The starting design was a 112-residue nanobody that sat with its CDR2 loop against a DUF309 domain-containing protein from Deinococcus. The structures and the binding outcomes described here all came from computation, and none was measured.

Target sequence: MNGPDHWTDRDAQAFARGAALFARGEWWEAHEAWEEPWQRAAGPDRAFLQALILLAAALHKRWHHGSLTHRNYHKAARYLDTLPPAYGGVDLARLRAEVWEALGDPARRPTLRPAPPATPIAPVPPGP

Starting nanobody: EVQLVESGGGLVQAGGSLRLSCVASGIDVSLYILAWYRQPPGNERDWVATIVANLILYADSVKGRFTVSRDNAKNTLYLQMNSLEPEDTATYYCWDFNNGIWGQGTLVTVSS

Computed backbone of the complex, before any changes:
């Protein structure tokens, strides 16, 4: 699985802190923590962090400012569309669905979840 | 009642290997954000590694020598430490970011 592999110690810890804050429903703080590694990120890592930041902002605006437009969710979706359904071992398809549910239900607590395990049988042959 | 219990520490020669375990109860290790920290004698706790979902992030000082894994059936997080140096001497702690809970620690002493 492709994913971040050259973050500084500070950025790696900021990412983990953001993930924990996000899971606790502290979405503004999560978005702030994730901006630290985002500033240095490039390529798919930047799109990944941008999507996370926008998902957190969407939840924050919905539940702390009463926004019903979900503009940041739809922006996040465009970044997620450039990424595989699992990136950095994180199930992005599930995250996208869980955040959508949480925009309609304040009791939902979306979190970064492990991607499903790869098929356990023989490897798929290479394509043409 | 979240608990984290570390084990596997001990005395080892420089260049040796050791595997630490962190057995969790009250949480599911596959869904929680867990980390290894270490506290050298007389010093502050230093970050070693973190697992977020299946993403594992390492401190620069341990990259290539330490490996994190987990066994979901045993609800256990592991730290495999290879090519140990005297500077790796510390009490090693498991940390749960979600609940803010530390384990009791396990002492690793690396002799020259």
């Amino acid at each position: 699985m492709n994913g971040p592999d050259h973050w500084t110690d500070r950025d790696a810890q900021a990412f983990a802190r953001g993930a924990a804050l996000f899971a606790r429903g502290e979405w503004w703080e999560a978005h702030e923590a994730w901006e630290e590694p985002w500033q240095r990120a490039a390529g798919p890592d930047r799109a990944f962090l941008q999507a996370l930041i926008l998902l957190a902002a969407a939840l924050h605006k919905r539940w702390h400012h009463g926004s019903l437009t979900h503009r940041n969710y739809h922006k996040a979706a465009r970044y997620l569309d450039t990424l595989p359904p699992a990136y950095g071992g994180v199930d992005l398809a599930r995250l996208r669905a869980e955040v959508w549910e949480a925009l309609g239900d304040p009791a939902r607590r979306p979190t970064l979840r492990p991607a499903p395990p790869a098929t356990p049988i023989a490897p798929v042959p290479p394509g043409p | 009642e979240v608990q984290l219990v570390e084990s596997g520490g001990g005395l080892v020669q420089a260049g040796g290997s050791l595997r630490l375990s962190c057995v969790a109860s009250g949480i599911d290790v596959s869904l929680y954000i867990l980390a290894w920290y270490r506290q050298p004698p007389g010093n502050e706790r230093d970050w070693v590694a973190t697992i977020v979902a299946n993403l594992i992030l390492y401190a620069d000082s341990v990259k290539g020598r330490f490996t994190v894994s987990r066994d979901n059936a045993k609800n256990t997080l592991y730290l495999q430490m290879n090519s140990l140096e005297p500077e790796d001497t510390a009490t090693y702690y498991c940390w749960d970011f979600n609940n803010g809970i530390w384990g009791q620690g396990t002492l690793v002493t690396v002799s020259s």

Residues are numbered sequentially along each chain, not by an antibody scheme. The nanobody covered an alanine-rich helical face of the target. Its framework Trp47 lay over the target's Asp9, Ala12 and Gln13, with Asp60 also beside Asp9. Further along, Ile33 of CDR1 touched the target's Ala19 and Ala20, and Phe97 of CDR3 touched Ala16 and Ala20. CDR2 spanned the helix and the neighboring loops, with Val52 against the target's Phe15, Ala16 and Leu112, Ala53 and Asn54 beside Pro114, and Leu55 against Pro4 and Phe15.

The first variant changed the binder's Phe97 to Tyr, and it scored above the starting design. The ring stayed on the target's Ala16 but exchanged Ala20 for Arg17, while the binder's Leu57 picked up Pro4. A hydroxylated ring may suit the spot where small apolar residues meet a charged one, although no hydrogen bond from the hydroxyl appeared. This became the running best.

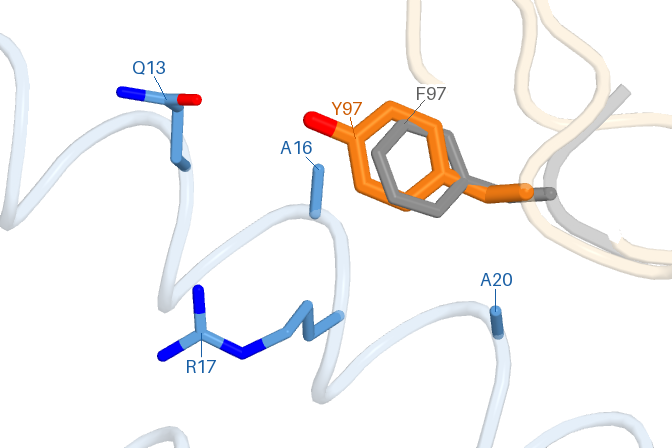
Phe97 to Tyr, with the old side chain in gray, the new one in orange and the target's Gln13, Ala16, Arg17 and Ala20 in blue. In every panel, a dashed line is a polar contact in that particular model; the description keeps to bonds found in a majority of the models.

Combining Asn54 to Tyr, Tyr58 to Met and Tyr97 to Phe gave a variant that scored far below the running best. Asn54 had rested on the target's Gly89 and Pro114, its main chain hydrogen-bonded to that of Gly89. Tyr54 reached Ala115 as well but lacked that bond, and the binder's Val52 came off Ala16. Position 58 only grazed the target's Asp9 either way. Reversing the earlier gain at 97 probably cost something, and the bulk at 54 may have added to it.

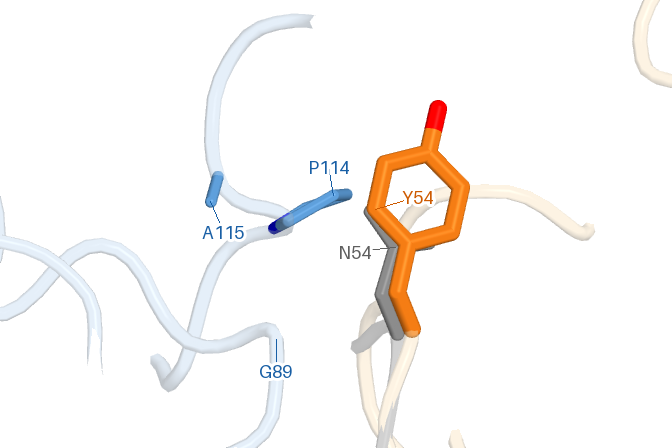
Asn54 to Tyr, beside the target's Gly89, Pro114 and Ala115.

Ser30 to Gln, Leu55 to Asn and Tyr97 to Phe together also came in far below the running best. Position 30 remained at the fringe of the target's Pro114. Asn55 hydrogen-bonded to the main chain at Gly3 and Gly88 but gave up leucine's packing against Pro4 and Phe15. Polar bonds were plausibly a poor exchange for covering an aromatic ring, though the return of Phe97 shared the responsibility.

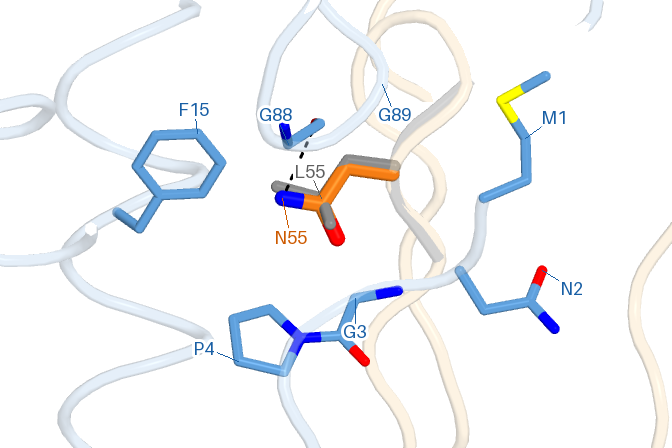
Leu55 to Asn, among target residues including Gly3, Pro4, Phe15 and Gly88.

With Asn54 to Phe and Leu55 to Asn, the design scored far below the running best. It could not be placed reliably on the target, so there were no new contacts to interpret. Tyr97 was intact this time, which located the trouble in CDR2 without distinguishing the large ring at 54 from the loss of leucine at 55.

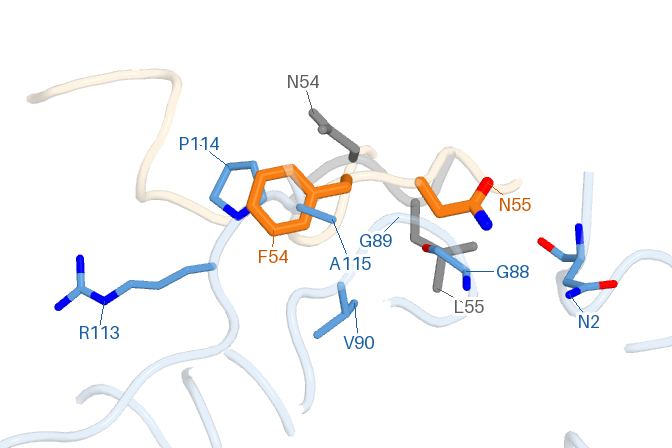
Asn54 to Phe and Leu55 to Asn, laid onto the earlier design's pose near the target's Gly88, Gly89 and Pro114.

A variant carrying Leu31 to Asp and Asn54 to Leu scored below the running best. Asp31 formed a salt bridge with the target's Arg113, which leucine had only brushed. Leu54 kept the main-chain bond to Gly89 and extended its packing to Ala115. These contacts did not explain the decline. Exposed salt bridges often repay little of the cost of shedding water, and asparagine may suit the CDR2 turn better than leucine, but neither mutation was tested alone.

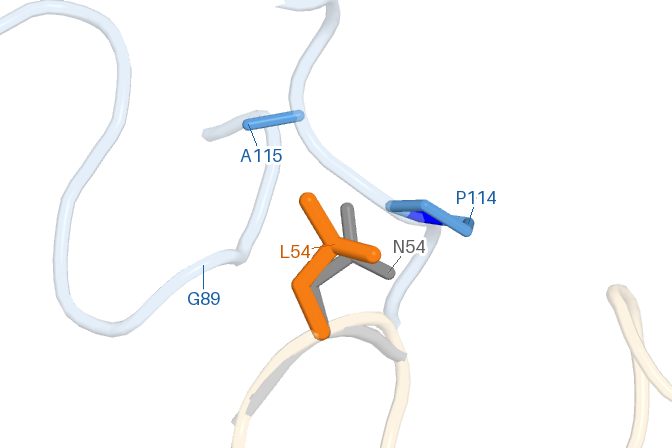
Asn54 to Leu, next to the target's Gly89, Pro114 and Ala115.

Leu55 to Tyr, paired with Tyr97 to Phe, put the design far below the running best. Tyr55 retained the target's Pro4 and Phe15 and also reached Gly3, Phe48 and Gly88. Phe97 lay against Arg17 and Ala20, away from Ala16, with its main chain hydrogen-bonded to Arg24. The wider reach at 55 did not rescue the variant, perhaps because a rigid ring fitted awkwardly there, although the change at 97 again confounded the comparison.

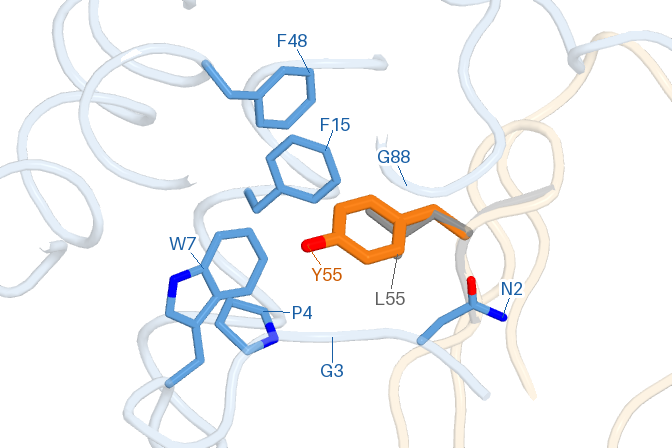
Leu55 to Tyr, among target residues including Pro4, Phe15, Phe48 and Gly88.

The pair Leu31 to Phe and Tyr97 to Lys scored far below the running best. Position 31 stayed marginal, now near the target's Arg24 instead of Arg113. Lys97 held no consistent contact, and the binder's Leu55 lost Pro4. The likelier culprit was lysine, which removed the ring covering the target's Ala16 and brought a positive charge to a site beside Arg17.

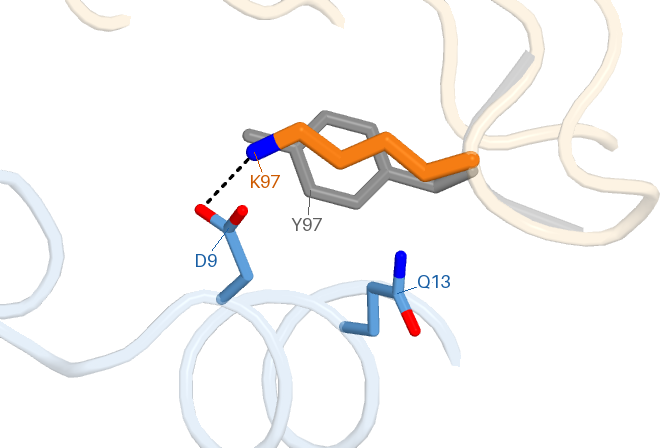
Tyr97 to Lys, with the old binder laid onto the new pose and the target's Asp9 and Gln13 drawn.

Ser30 to Glu with Asn98 to Gln scored above the running best. Both residues had previously only skimmed the target. Glu30 now rested on Pro114, while Gln98 settled against Ala20, Ala23 and Arg24 and hydrogen-bonded to Arg24 through its own main chain. The longer side chains seem to have closed gaps at the rim, with glutamine's extra methylene suiting the alanines. Both mutations were carried forward, their separate contributions unresolved.

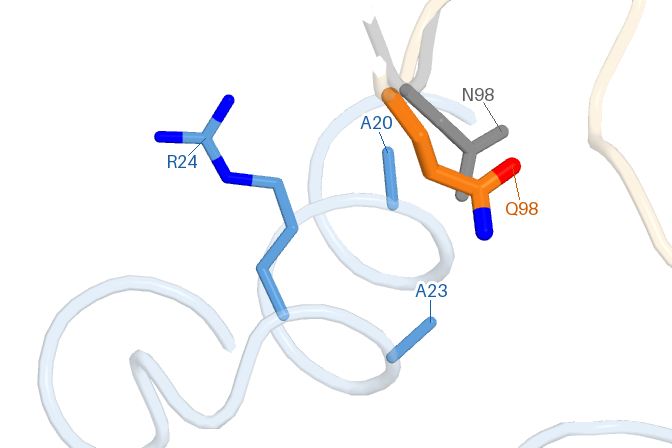
Asn98 to Gln, against the target's Ala20, Ala23 and Arg24.

Changing Ala53 to Glu, Tyr97 to Leu and Gln98 to Ile dropped the design far below the running best. No dependable binding geometry emerged. Ala53 had been tucked against the target's Val90, Arg113 and Pro114, where a long charged side chain might not fit. The other mutations replaced both CDR3 residues covering the helix from Ala16 to Arg24, so any of the three could have been responsible.

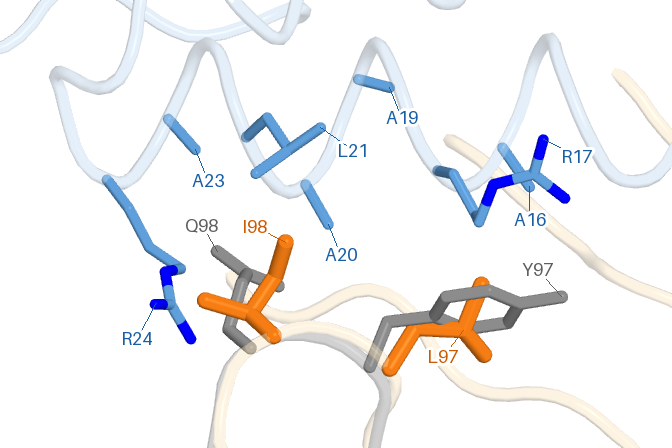
Gln98 to Ile and Tyr97 to Leu, laid onto the earlier design's pose along the target's Ala16, Arg17, Ala20, Ala23 and Arg24.

On its own, Leu55 to Arg scored far below the running best. Leucine had been lying against the target's Pro4, Phe15 and Gly88. The nanobody now adopted a different pose, in which Arg55 made a salt bridge with Asp9 and hydrogen bonds to the main chain of Pro4 and Trp7. The apolar site by Phe15 apparently could not accommodate the charge, and the new polar partners did not compensate.

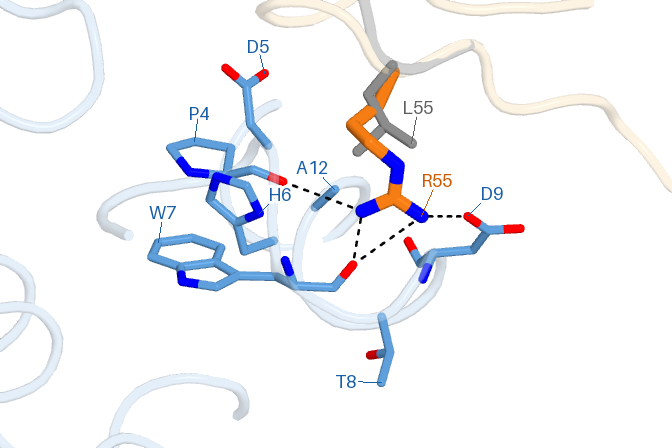
Leu55 to Arg, with the old binder laid onto the new pose near the target's Pro4, Asp5, Trp7 and Asp9.

The variant with Leu55 to Met, Ile56 to Leu and Gly100 to Arg scored above the running best. Met55 let go of the target's Pro4, kept Phe15 and Gly88, and added Gly3, Trp7 and Phe48. Its flexible, unbranched chain plausibly fitted among these aromatic rings better than leucine or tyrosine could. Positions 56 and 100 had made no lasting contacts before. Leu56 now paired its main chain with the target's Met1 and Gly3, and Arg100 formed a salt bridge with Glu26, albeit close to the like charge of Arg24. The binder's Thr50 lost Ala16. All three mutations entered the running best.

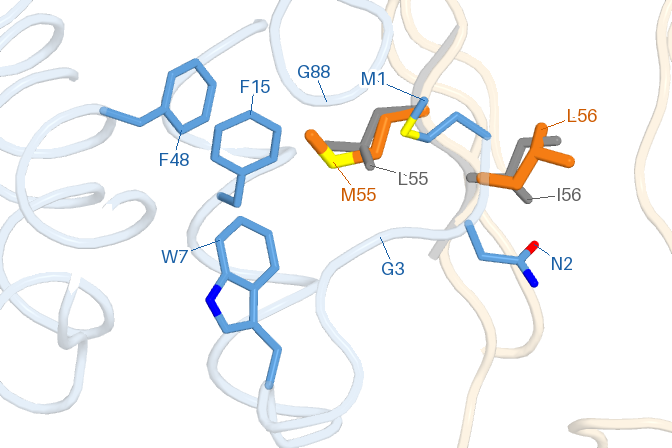
Leu55 to Met and Ile56 to Leu, with target residues including Met1, Gly3, Trp7, Phe15 and Phe48.

Glu30 to Ser, Leu56 to Pro and Arg100 to Ala left the design about level with the running best, and they were not kept. All three positions lost their hold on the target, including the main-chain pairing at 56, where proline has no amide hydrogen to donate. Gln98 also slipped off the target's Ala23. That so much could go suggested that Gln98 and Met55 mattered more than the mutations that had arrived with them, though neither was isolated.

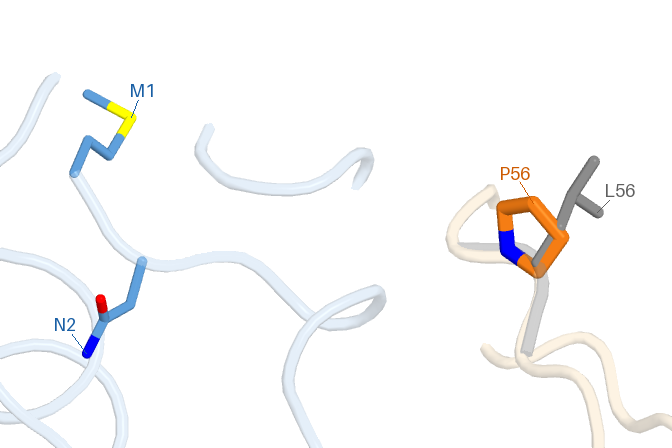
Leu56 to Pro, by the target's Met1 and Asn2.

Arg100 to Ser alone scored about the same as the running best. Serine lost both the salt bridge to the target's Glu26 and the unfavorable closeness to Arg24. Either the two effects roughly cancelled or both were weak at this edge. Arg100 stayed in the design.

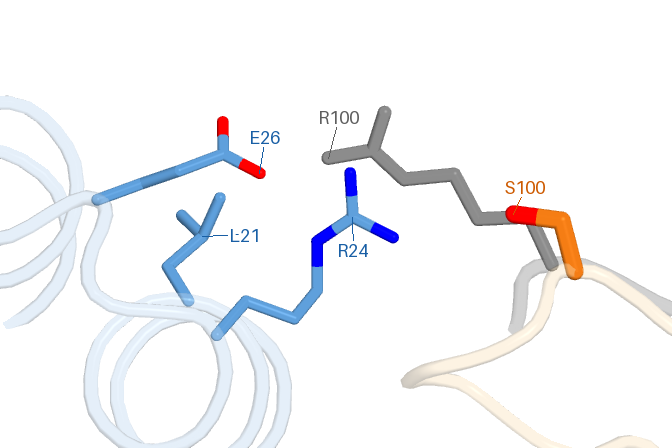
Arg100 to Ser, near the target's Leu21, Arg24 and Glu26.

The single mutation Ala59 to Ser roughly matched the running best. Alanine had hardly reached the target's Asp9, whereas serine hydrogen-bonded to it. That bond probably just replaced one to water, and the mutation was not carried forward.

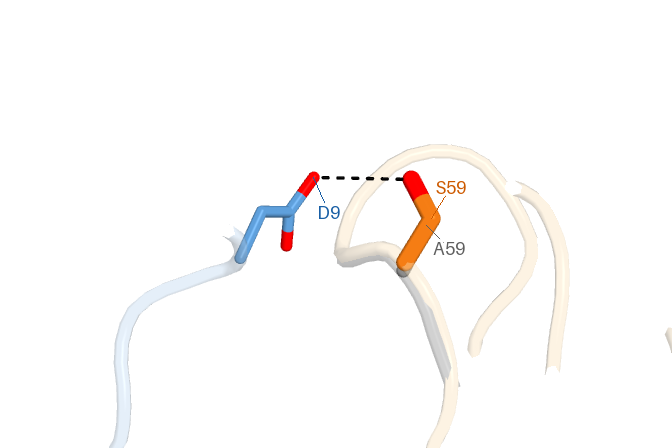
Ala59 to Ser, beside the target's Asp9.

Leu31 to Gln with Leu56 to Tyr scored on a par with the running best, which stayed unchanged. Gln31, like leucine, made only glancing contact with the target's Arg113. Tyr56 preserved the packing on Met1 and the main-chain bonds to Met1 and Gly3, consistent with an interaction that depended little on this side chain.

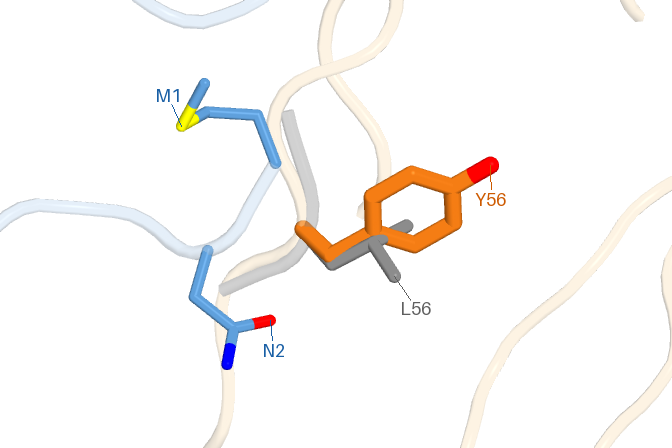
Leu56 to Tyr, next to the target's Met1 and Asn2.

Leu31 to Lys, Ile33 to Phe and Ala59 to Arg together scored neither clearly above nor below the running best, and were left out. Lys31 lost leucine's faint contact, and Arg59 remained only loosely near the target's Asp9. Phe33 kept Ala19 and Ala20 and added Leu112. The binder's Val52 and Leu57 gained Ala19 and Phe15 respectively, but Tyr97 lost Arg17 and Gln98 lost Ala23, so the packing seemed to have been redistributed without net benefit.

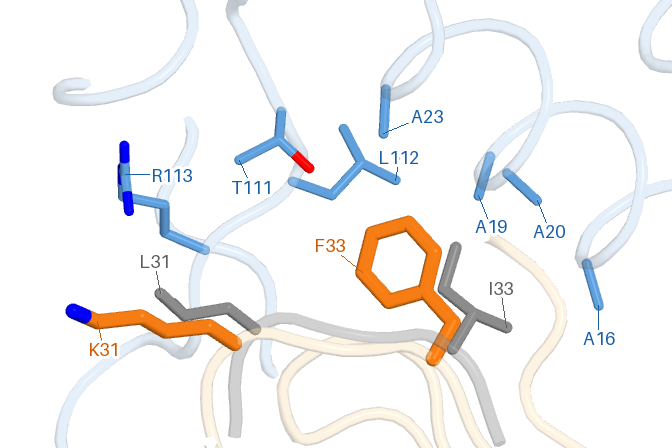
Ile33 to Phe and Leu31 to Lys, near target residues including Ala19, Ala20, Leu112 and Arg113.

The best design overall therefore carried Ser30 to Glu, Leu55 to Met, Ile56 to Leu, Phe97 to Tyr, Asn98 to Gln and Gly100 to Arg. It scored far above the start, and its interface was predicted with confidence.

Final nanobody: EVQLVESGGGLVQAGGSLRLSCVASGIDVELYILAWYRQPPGNERDWVATIVANMLLYADSVKGRFTVSRDNAKNTLYLQMNSLEPEDTATYYCWDYQNRIWGQGTLVTVSS

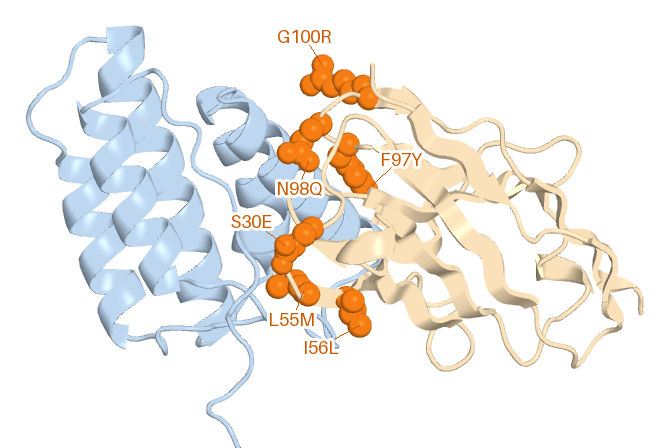
The final complex, with the target in pale blue, the binder in pale orange and the side chains that differ from the start as orange spheres.

Taken together, the predictions favored close packing along the target's alanine-rich helix and in the aromatic site beside it. On the binder, that meant tyrosine at 97 over the target's Ala16, Arg17 and Ala20, glutamine at 98 against Ala20, Ala23 and Arg24, and a flexible apolar residue such as methionine at 55 among Trp7, Phe15 and Phe48. The best designs kept the small Ala53 and Asn54 against the target's Gly89 and Pro114 loops, along with the untested helix contacts of Trp47, Val52 and Leu57. Binder positions 30, 31, 56, 59 and 100 looked tolerant, and Ile33 could apparently give way to phenylalanine. The predictions argued against arginine at 55 and against giving up Tyr97 and, less directly, against asparagine or tyrosine at 55 and bulky residues at 54. Extra salt bridges and hydrogen bonds at the rim brought no evident gain in predicted binding.